# Antibody Fv substitutions at the interface with a Nocardioides SRPBCC domain-containing protein

Target sequence: MDLSPIVVEQVVPVGPDAAFTAFTRDLGAWWDPRLTPDPATYTGVDLDPEVGGEVAMRHGDERFVWGRVSAWEPGVRYAQSFTLALDRAHPTSLEVTFAAEEGGTRVRLTHGGWTAENGHRRGTFGEWGLLLGRYAQHVAGAAG

Starting Fv sequences: VH: QVQLLESGAVLARPGTSVKISCKASGFNIKKYGMHWVKQRPGQGLEWIGGNYLRKGKTMYDPKFQGRVTITADTSTSTVFMELSSLRSEDTAVYYCARRSPSIFKYWGQGTLVTVSS VL: DIQMTQSPSSLSASVGDRVTITCKASQDIRLYLSWYQQKPEKAPKSLIYYAINLTDGVPSRFSGSGSGTDYTLTISSLQPEDFATYYCLQYYSYPLTFGGGTKVEIK

Backbone model:
């Protein structure tokens, strides 16, 4: 059973502060509705921007909490617990780092915290590359 | 609190139509899909269709296409299902249900439709 | 249409037993599966959505598992109130389709 973190990267054509803001503030705008509990009722993501803040998908007037913010370092690092498509008793973690480089920002997403209790689910998370691509498209559209 | 209250039992003749209602309280029906599910006596559950008012869209199982119409009246917070050309196999309990992240968490109490000659 | 093959169609078990019910989809449904409990003359009760998430208020003895085409509902220690018929529902694509049901009878 492979318990290693899942890692994907994307370079975006904005500075780290803008990349961080687009990742966090706009999370619900670029997230793929097909990667939610119910695409038919999905309307966005509420992210409370502080350590301990809830990360919840909106479905009509209802909220589905799938994470809790564990790091909030604007332009540098965002992290949260992660329970989408997972047993909430055995959460994983999502960490996103932002590093300035020529032509933009390198965004590295790490989905880790795999254990014997949740590792059987790791194979269902093969779409992080597509999600980060949607994020990059969102950023590029805003940058013009 | 969310509630779905269906209209009372119906006795109908073959070849006629029935229109049953599902009155919603505790939420705005425009924000959710409102669905109908059939269950024949002693049988399993069968999805009929759903109405998504915010999207202006109604979806039906092809097996019911052309005989079933799902509509809504937002001023009374009520969803309707009309089934035409009734047959004996239409004898069933008909449930309304709200689509949400728990999918069908909220159900009406069911409406028995009996089709007899 | 996506066919849902639910098994077994019925079973008998004792209080305290571990009960496993399966649903197999005719194609990949990507975790868009929910489970329902229905008692005689009552509306179905939601147990699980998105293959594994417990609906609020559902006891932790119920769990969901699976992916792709194969999904399982498990009751870890059967209780007297768990006597019921259980259904899966795929909501990946229209039309929505239920499994045929599993009647759980308590000895």
């Amino acid at each position: 059973m492979d318990l290693s973190p899942i890692v994907v990267e994307q370079v975006v054509p904005v500075g780290p502060d803008a990349a961080f803001t687009a990742f966090t503030r706009d999370l619900g705008a670029w997230w793929d509705p097909r990667l939610t509990p119910d695409p038919a009722t999905y309307t966005g993501v509420d992210l409370d921007p502080e350590v301990g803040g809830e990360v919840a998908m909106r479905h009509g007037d209802e909220r589905f909490v799938w994470g809790r913010v564990s790091a909030w370092e604007p332009g540098v690092r965002y992290a949260q617990s992660f329970t989408l498509a997972l047993d909430r008793a055995h959460p994983t973690s999502l960490e996103v780092t932002f590093a300035a480089e020529e032509g933009g920002t390198r965004v590295r997403l790490t989905h880790g915290g795999w254990t014997a209790e949740n590792g059987h689910r790791r194979g269902t998370f093969g779409e992080w590359g597509l999600l980060l691509g949607r994020y990059a498209q969102h950023v590029a559209g805003a940058a013009g | 609190q969310v509630q779905l209250l269906e209209s009372g039992a119906v006795l109908a003749r073959p070849g006629t139509s029935v229109k049953i209602s599902c009155k919603a309280s505790g939420f705005n029906i425009k924000k959710y899909g409102m669905h109908w599910v059939k269950q024949r006596p002693g049988q399993g559950l069968e999805w009929i269709g759903g109405n998504y008012l915010r999207k202006g869209k109604t979806m039906y199982d092809p097996k019911f296409q052309g005989r079933v119409t799902i509509t809504a009246d937002t001023s009374t917070s009520t969803v309707f299902m009309e089934l035409s050309s009734l047959r004996s196999e239409d004898t069933a309990v008909y449930y309304c249900a709200r689509r949400s992240p728990s999918i069908f968490k909220y159900w009406g109490q069911g409406t028995l439709v009996t089709v007899s000659s | 249409d996506i066919q849902m093959t639910q098994s077994p169609s019925s079973l008998s078990a004792s209080v305290g037993d571990r009960v496993t019910i399966t649903c197999k989809a005719s194609q990949d449904i990507r975790l868009y599966l929910s489970w329902y409990q229905q008692k005689p003359e009552k509306a179905p009760k939601s147990l699980i959505y998105y293959a594994i998430n417990l609906t609020d208020g559902v006891p932790s003895r119920f769990s969901g598992s699976g992916s792709g085409t194969d999904y399982t509902l498990t009751i870890s220690s059967l209780q007297p109130e768990d006597f019921a018929t259980y259904y899966c529902l795929q909501y990946y694509s229209y039309p929505l389709t239920f499994g045929g049901g599993t009647k759980v009878e308590i000895k």

The target is an SRPBCC domain-containing protein from Nocardioides, and the sequence may represent one domain of it. The site consists mostly of loops and takes in target residues Arg34 to Thr41, His59 to Phe64 and Leu84 to Arg88, together with Arg121 and Glu127. Numbering is sequential along each chain and follows no antibody scheme.

All structures and outcomes described here are computed predictions, unverified by experiment. Each variant is made from, and compared with, the working design, meaning the best one up to that point.

## The light-chain CDR-L1 edge

The light-chain Arg30→Glu variant's predicted grip on the target is looser than that of the starting design. Arg30 forms a salt bridge with target Glu127, whereas the glutamate places a negative charge beside the same carboxylate. Exchanging attraction for repulsion probably explains the loss, and Arg30 stays.

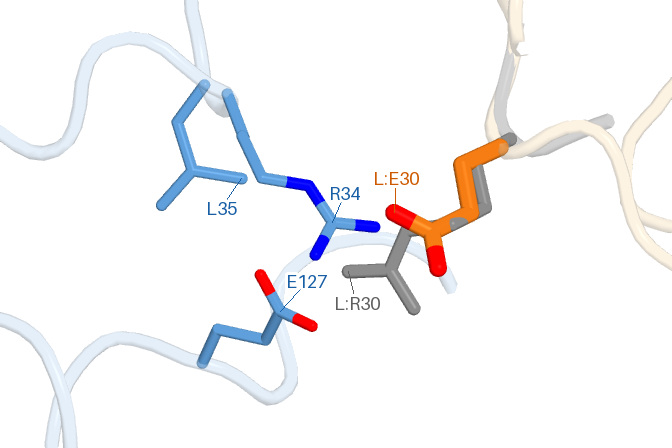
Light-chain Arg30→Glu, with the old side chain in gray, the new one in orange, and target Arg34, Leu35 and Glu127 in blue. The close-ups each come from a single predicted structure, whose polar contacts are dashed; the discussion ignores those that don't recur across predictions.

In the model, light-chain Leu31→Trp with light-chain Tyr94→Leu appears to compromise binding. Leu31 only grazes target Ala85 and Arg121, while the larger tryptophan rests against both and against Thr124. Position 94 gives up a marginal contact with target Ala40, and heavy-chain Arg54 comes to lie against target Pro33. These contacts do not explain the decline. Neither substitution is kept.

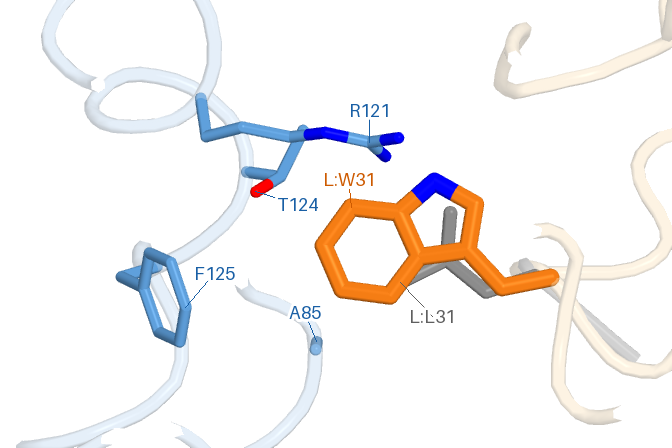
Light-chain Leu31→Trp beside target Ala85, Arg121, Thr124 and Phe125.

## Heavy-chain charges and the target's acidic residues

Heavy-chain Lys31→Arg and Arg99→Lys together leave predicted binding greatly diminished. In the working design, Lys31 forms a salt bridge with target Asp61, and Arg99 with target Asp38. Both substitutions conserve charge, yet the variant cannot be placed reliably on the target, so its contacts are unknown and neither change can be singled out. Both are discarded.

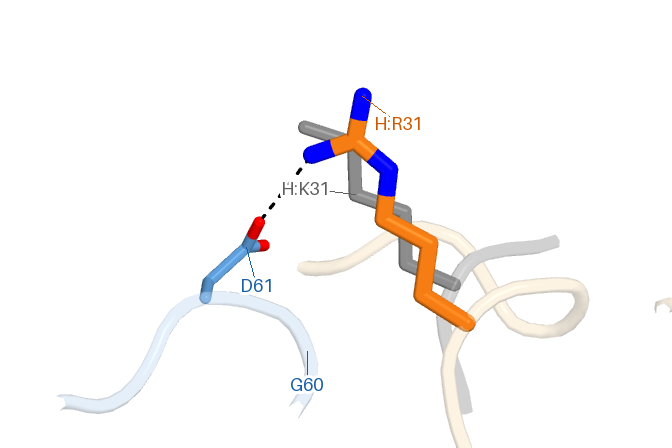
Heavy-chain Lys31→Arg beside target Gly60 and Asp61.

With heavy-chain Arg98→Tyr, the binder is expected to bind much less tightly. Arg98 pairs with target Glu62 in a salt bridge that a neutral tyrosine cannot reproduce. Losing that pairing is a plausible cause, although the model again gives no dependable bound structure. Arg98 is retained.

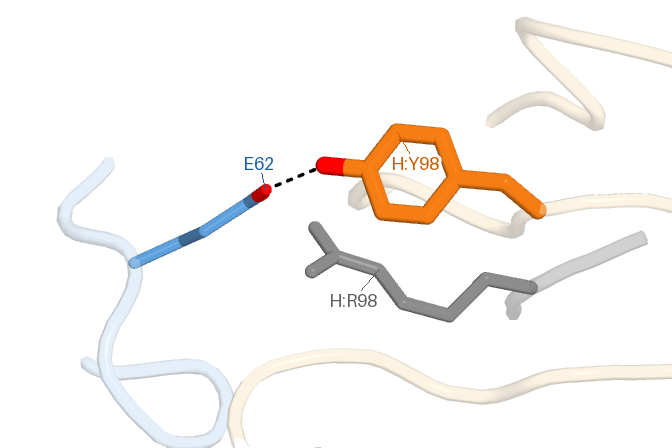
Heavy-chain Arg98→Tyr beside target Glu62.

## CDR-L2 and its surroundings

For light-chain Ile52→Leu, the predicted binding outlook is positive. Ile52 lies against target Ala85 and Leu86, while leucine keeps Leu86 and reaches Arg121. Light-chain Leu31 now covers target Ala85, and light-chain Asn53 gains a hydrogen bond to target Arg88. Leucine branches farther from the backbone than isoleucine, which may suit the shape of this surface. The variant becomes the working design.

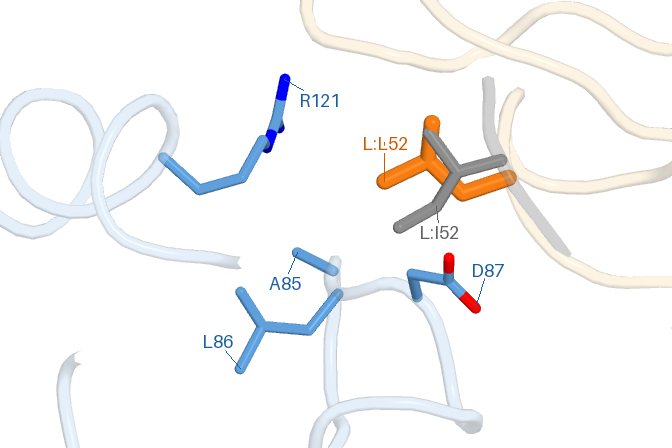
Light-chain Ile52→Leu beside target Ala85, Leu86, Asp87 and Arg121.

The variant carrying light-chain Asn53→Gly and Tyr91→Leu has a far looser modelled grip. Asn53 contacts target Phe64 and Arg88, and Tyr91 hydrogen-bonds to the backbone of target Pro37. Neither replacement holds a steady contact.

The heavy chain also shifts. Its gains include a salt bridge from Lys105 to target Glu62, but its Lys55, Pro101 and Ile103 lose interactions with target Ala40, Glu62 and Asp38, respectively. Removing the polar light-chain side chains may unsettle the wider interface, though their separate effects are unresolved. The pair is dropped.

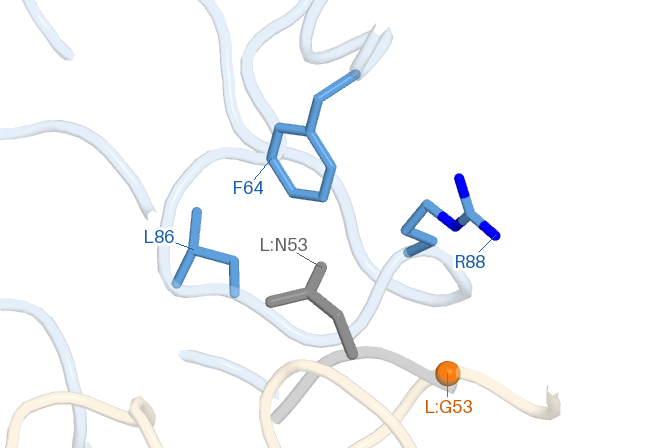
Light-chain Asn53→Gly beside target Phe64, Leu86 and Arg88.

## CDR-H3 and the surface around target Pro37

In the model, heavy-chain Ser100→Gly with Pro101→Leu appears to boost binding greatly. Position 100 only skims target Asp38, Thr41 and Glu62 in either form. Pro101 sits against target His59 and Glu62, while leucine also reaches Pro37 and Phe64 and adds a backbone hydrogen bond to Glu62. Heavy-chain Lys55 loses its hydrogen bond to target Ala40.

Unlike proline, leucine offers a backbone NH and a projecting nonpolar side chain, which could explain the gain. Glycine may also help the loop adjust, so the credit belongs to the pair, and both are carried forward.

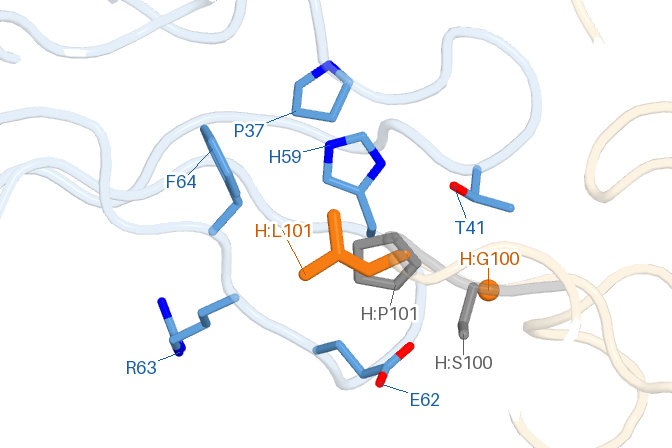
Heavy-chain Pro101→Leu and Ser100→Gly beside target Pro37, Thr41, His59, Glu62, Arg63 and Phe64.

Light-chain Tyr32→Arg leaves predicted binding essentially preserved. Both side chains hydrogen-bond to the backbone of target Arg34 and Thr36. Arginine lacks the ring's packing against target Pro37 and Pro39, while light-chain Tyr50 gains contact with target Leu84. The conserved hydrogen bonds may be why the change is tolerated. With no advantage to arginine, Tyr32 stays.

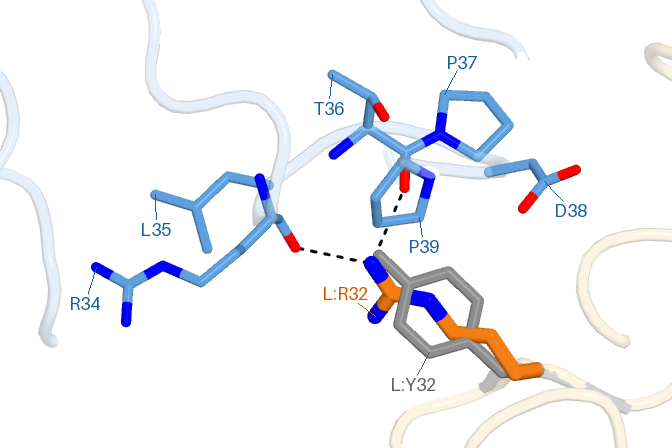
Light-chain Tyr32→Arg beside the target segment from Arg34 to Pro39.

With heavy-chain Arg99→His, Ser102→Gln and Ile103→Gly, the binder is expected to bind more tightly. His99 replaces the salt bridge to target Asp38 with glancing contact at Asp38 and Thr41, and Gly103 gives up isoleucine's packing against Asp38. Gln102 brushes target Glu62, where serine has no stable contact. Heavy-chain Tyr32 shifts its packing from target Asp61 to Glu62, and heavy-chain Lys55 settles against target Ala40. The contacts offer no clear reason for the improvement. All three substitutions enter the working design.

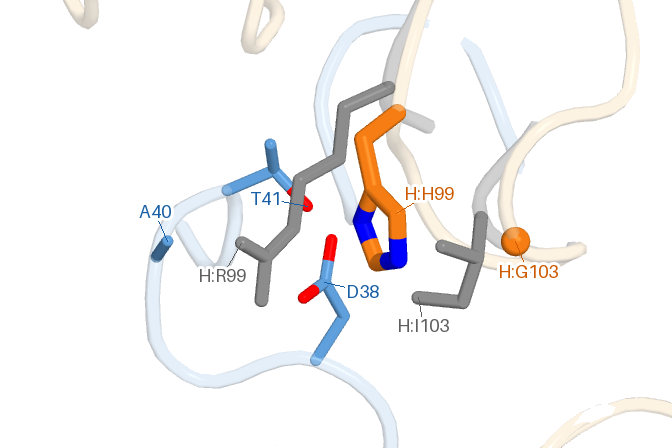
Heavy-chain Arg99→His and Ile103→Gly beside target Asp38, Ala40 and Thr41.

The variant with heavy-chain Tyr32→Phe and Leu101→Ile has a looser predicted grip. Isoleucine keeps the same target partners as leucine, and heavy-chain Tyr52 gains contact with target Thr41. Phe32 lies against target Asp61 and Glu62 but lacks tyrosine's contact with Gly60 and hydrogen bond to the Asp61 backbone. The missing hydroxyl is a plausible cause, although the altered branching at position 101 cannot be excluded. Neither change is adopted.

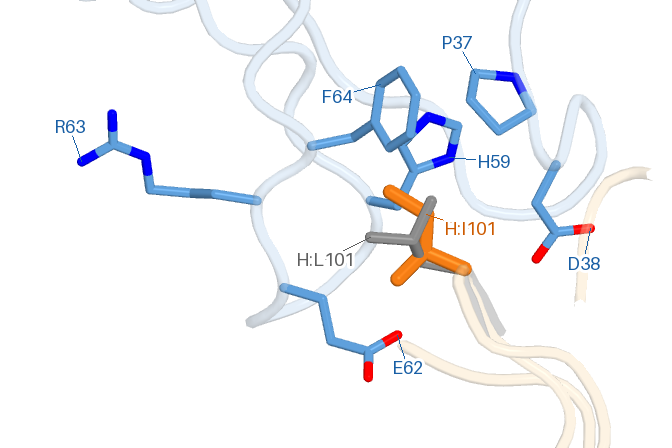
Heavy-chain Leu101→Ile beside target Pro37, Asp38, His59, Glu62, Arg63 and Phe64.

For light-chain Tyr50→Phe, the computed binding outlook is roughly neutral. Either ring rests against target Pro37 and Ala85, suggesting that the hydroxyl adds little on this nonpolar patch. The working design keeps Tyr50.

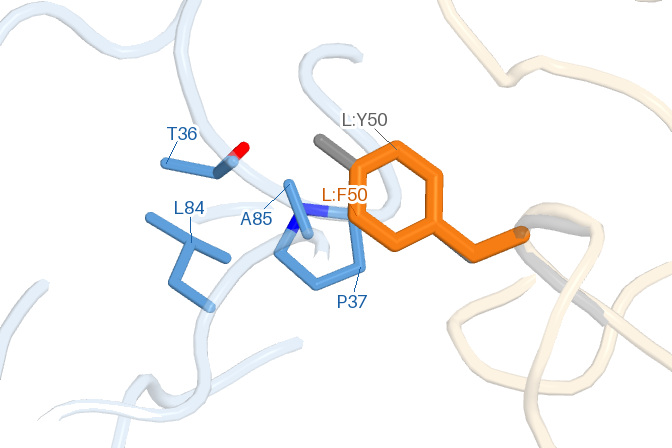
Light-chain Tyr50→Phe beside target Thr36, Pro37, Leu84 and Ala85.

## Both chains, from target Glu62 to Arg88

In the model, heavy-chain Arg98→Phe with light-chain Asn53→Asp and Tyr91→His appears to weaken binding. Asp53 keeps the contact with target Phe64 and forms a salt bridge to Arg88. His91 hydrogen-bonds to the backbone of target Pro37, which Tyr91 by now only grazes.

In the heavy chain, Phe98 loses the salt bridge to target Glu62, and Tyr32 loses its hydrogen bond to target Asp61, amid other packing changes. These losses may outweigh the light-chain gains, consistent with the result for Arg98→Tyr. The variant is set aside.

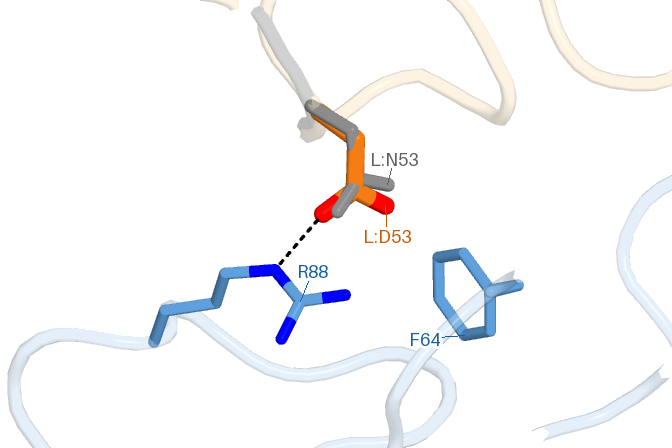
Light-chain Asn53→Asp beside target Phe64 and Arg88.

Heavy-chain Tyr32→Met and Gly100→Ser, combined with light-chain Leu52→Tyr, leave predicted binding diminished. Met32 touches target Gly60 and Asp61 without tyrosine's hydrogen bond, while Ser100 gains a hydrogen bond to target Glu62. Light-chain Tyr52 covers target Ala85, Leu86 and Asp87, and light-chain Leu31 takes over the packing against target Arg121.

The salt bridge from heavy-chain Lys31 to target Asp61 disappears, as does the backbone hydrogen bond from light-chain Gly66 to target Arg121. The polar losses may account for the decline, but no substitution is isolated, and none is kept.

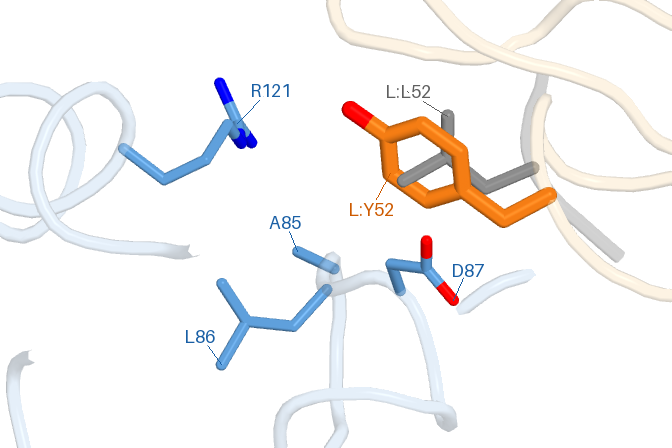
Light-chain Leu52→Tyr beside target Ala85, Leu86, Asp87 and Arg121.

With heavy-chain Leu101→Tyr and light-chain Asn53→Phe, the binder is expected to bind less tightly. Tyr101 reaches target Arg63 and hydrogen-bonds to its backbone, but loses leucine's contact with Pro37 and backbone hydrogen bond to Glu62. Phe53 extends from target Phe64 to Ala85 and Arg88. Heavy-chain His99 gains a hydrogen bond to target Asp38, while light-chain Tyr32 slips off target Pro37. The larger rings may disturb the fit around that proline despite their added contacts. Both are rejected.

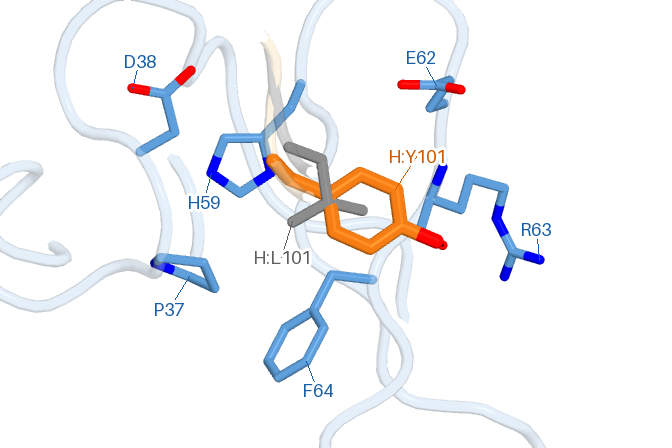
Heavy-chain Leu101→Tyr beside target Pro37, Asp38, His59, Glu62, Arg63 and Phe64.

## The whole interface

The best design carries light-chain Ile52→Leu and heavy-chain Arg99→His, Ser100→Gly, Pro101→Leu, Ser102→Gln and Ile103→Gly. It is predicted to bind far better than the starting Fv, and its interface is modelled with confidence.

Final Fv sequences: VH: QVQLLESGAVLARPGTSVKISCKASGFNIKKYGMHWVKQRPGQGLEWIGGNYLRKGKTMYDPKFQGRVTITADTSTSTVFMELSSLRSEDTAVYYCARHGLQGFKYWGQGTLVTVSS VL: DIQMTQSPSSLSASVGDRVTITCKASQDIRLYLSWYQQKPEKAPKSLIYYALNLTDGVPSRFSGSGSGTDYTLTISSLQPEDFATYYCLQYYSYPLTFGGGTKVEIK

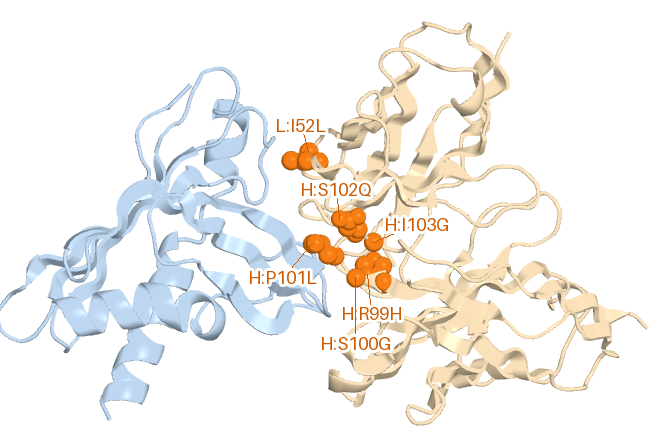
The final complex, with the target in pale blue, the binder in pale orange, and side chains that differ from the start as orange spheres.

The predictions favor a binder that combines well-fitted nonpolar side chains with complementary charges. Leucine suits heavy-chain position 101, next to Gly100, where it meets target Pro37, His59, Glu62 and Phe64. It also suits light-chain position 52, against target Leu86 and Arg121. Positive charges are favored at heavy-chain Arg98, facing target Glu62, and light-chain Arg30, facing target Glu127, with less direct support for heavy-chain Lys31 at target Asp61.

Position 32 of each chain appears best served by a side chain that hydrogen-bonds to the target backbone: tyrosine in the heavy chain, and tyrosine or arginine in the light chain. Light-chain position 50 accepts either tyrosine or phenylalanine.

The predictions disfavor an acidic residue beside target Glu127 and an aromatic replacement for heavy-chain Arg98. They also disfavor removing the polar side chains at light-chain 53 and 91 together, or placing rings at both heavy-chain 101 and light-chain 53. On this surface, added bulk and extra contacts do not by themselves improve predicted binding.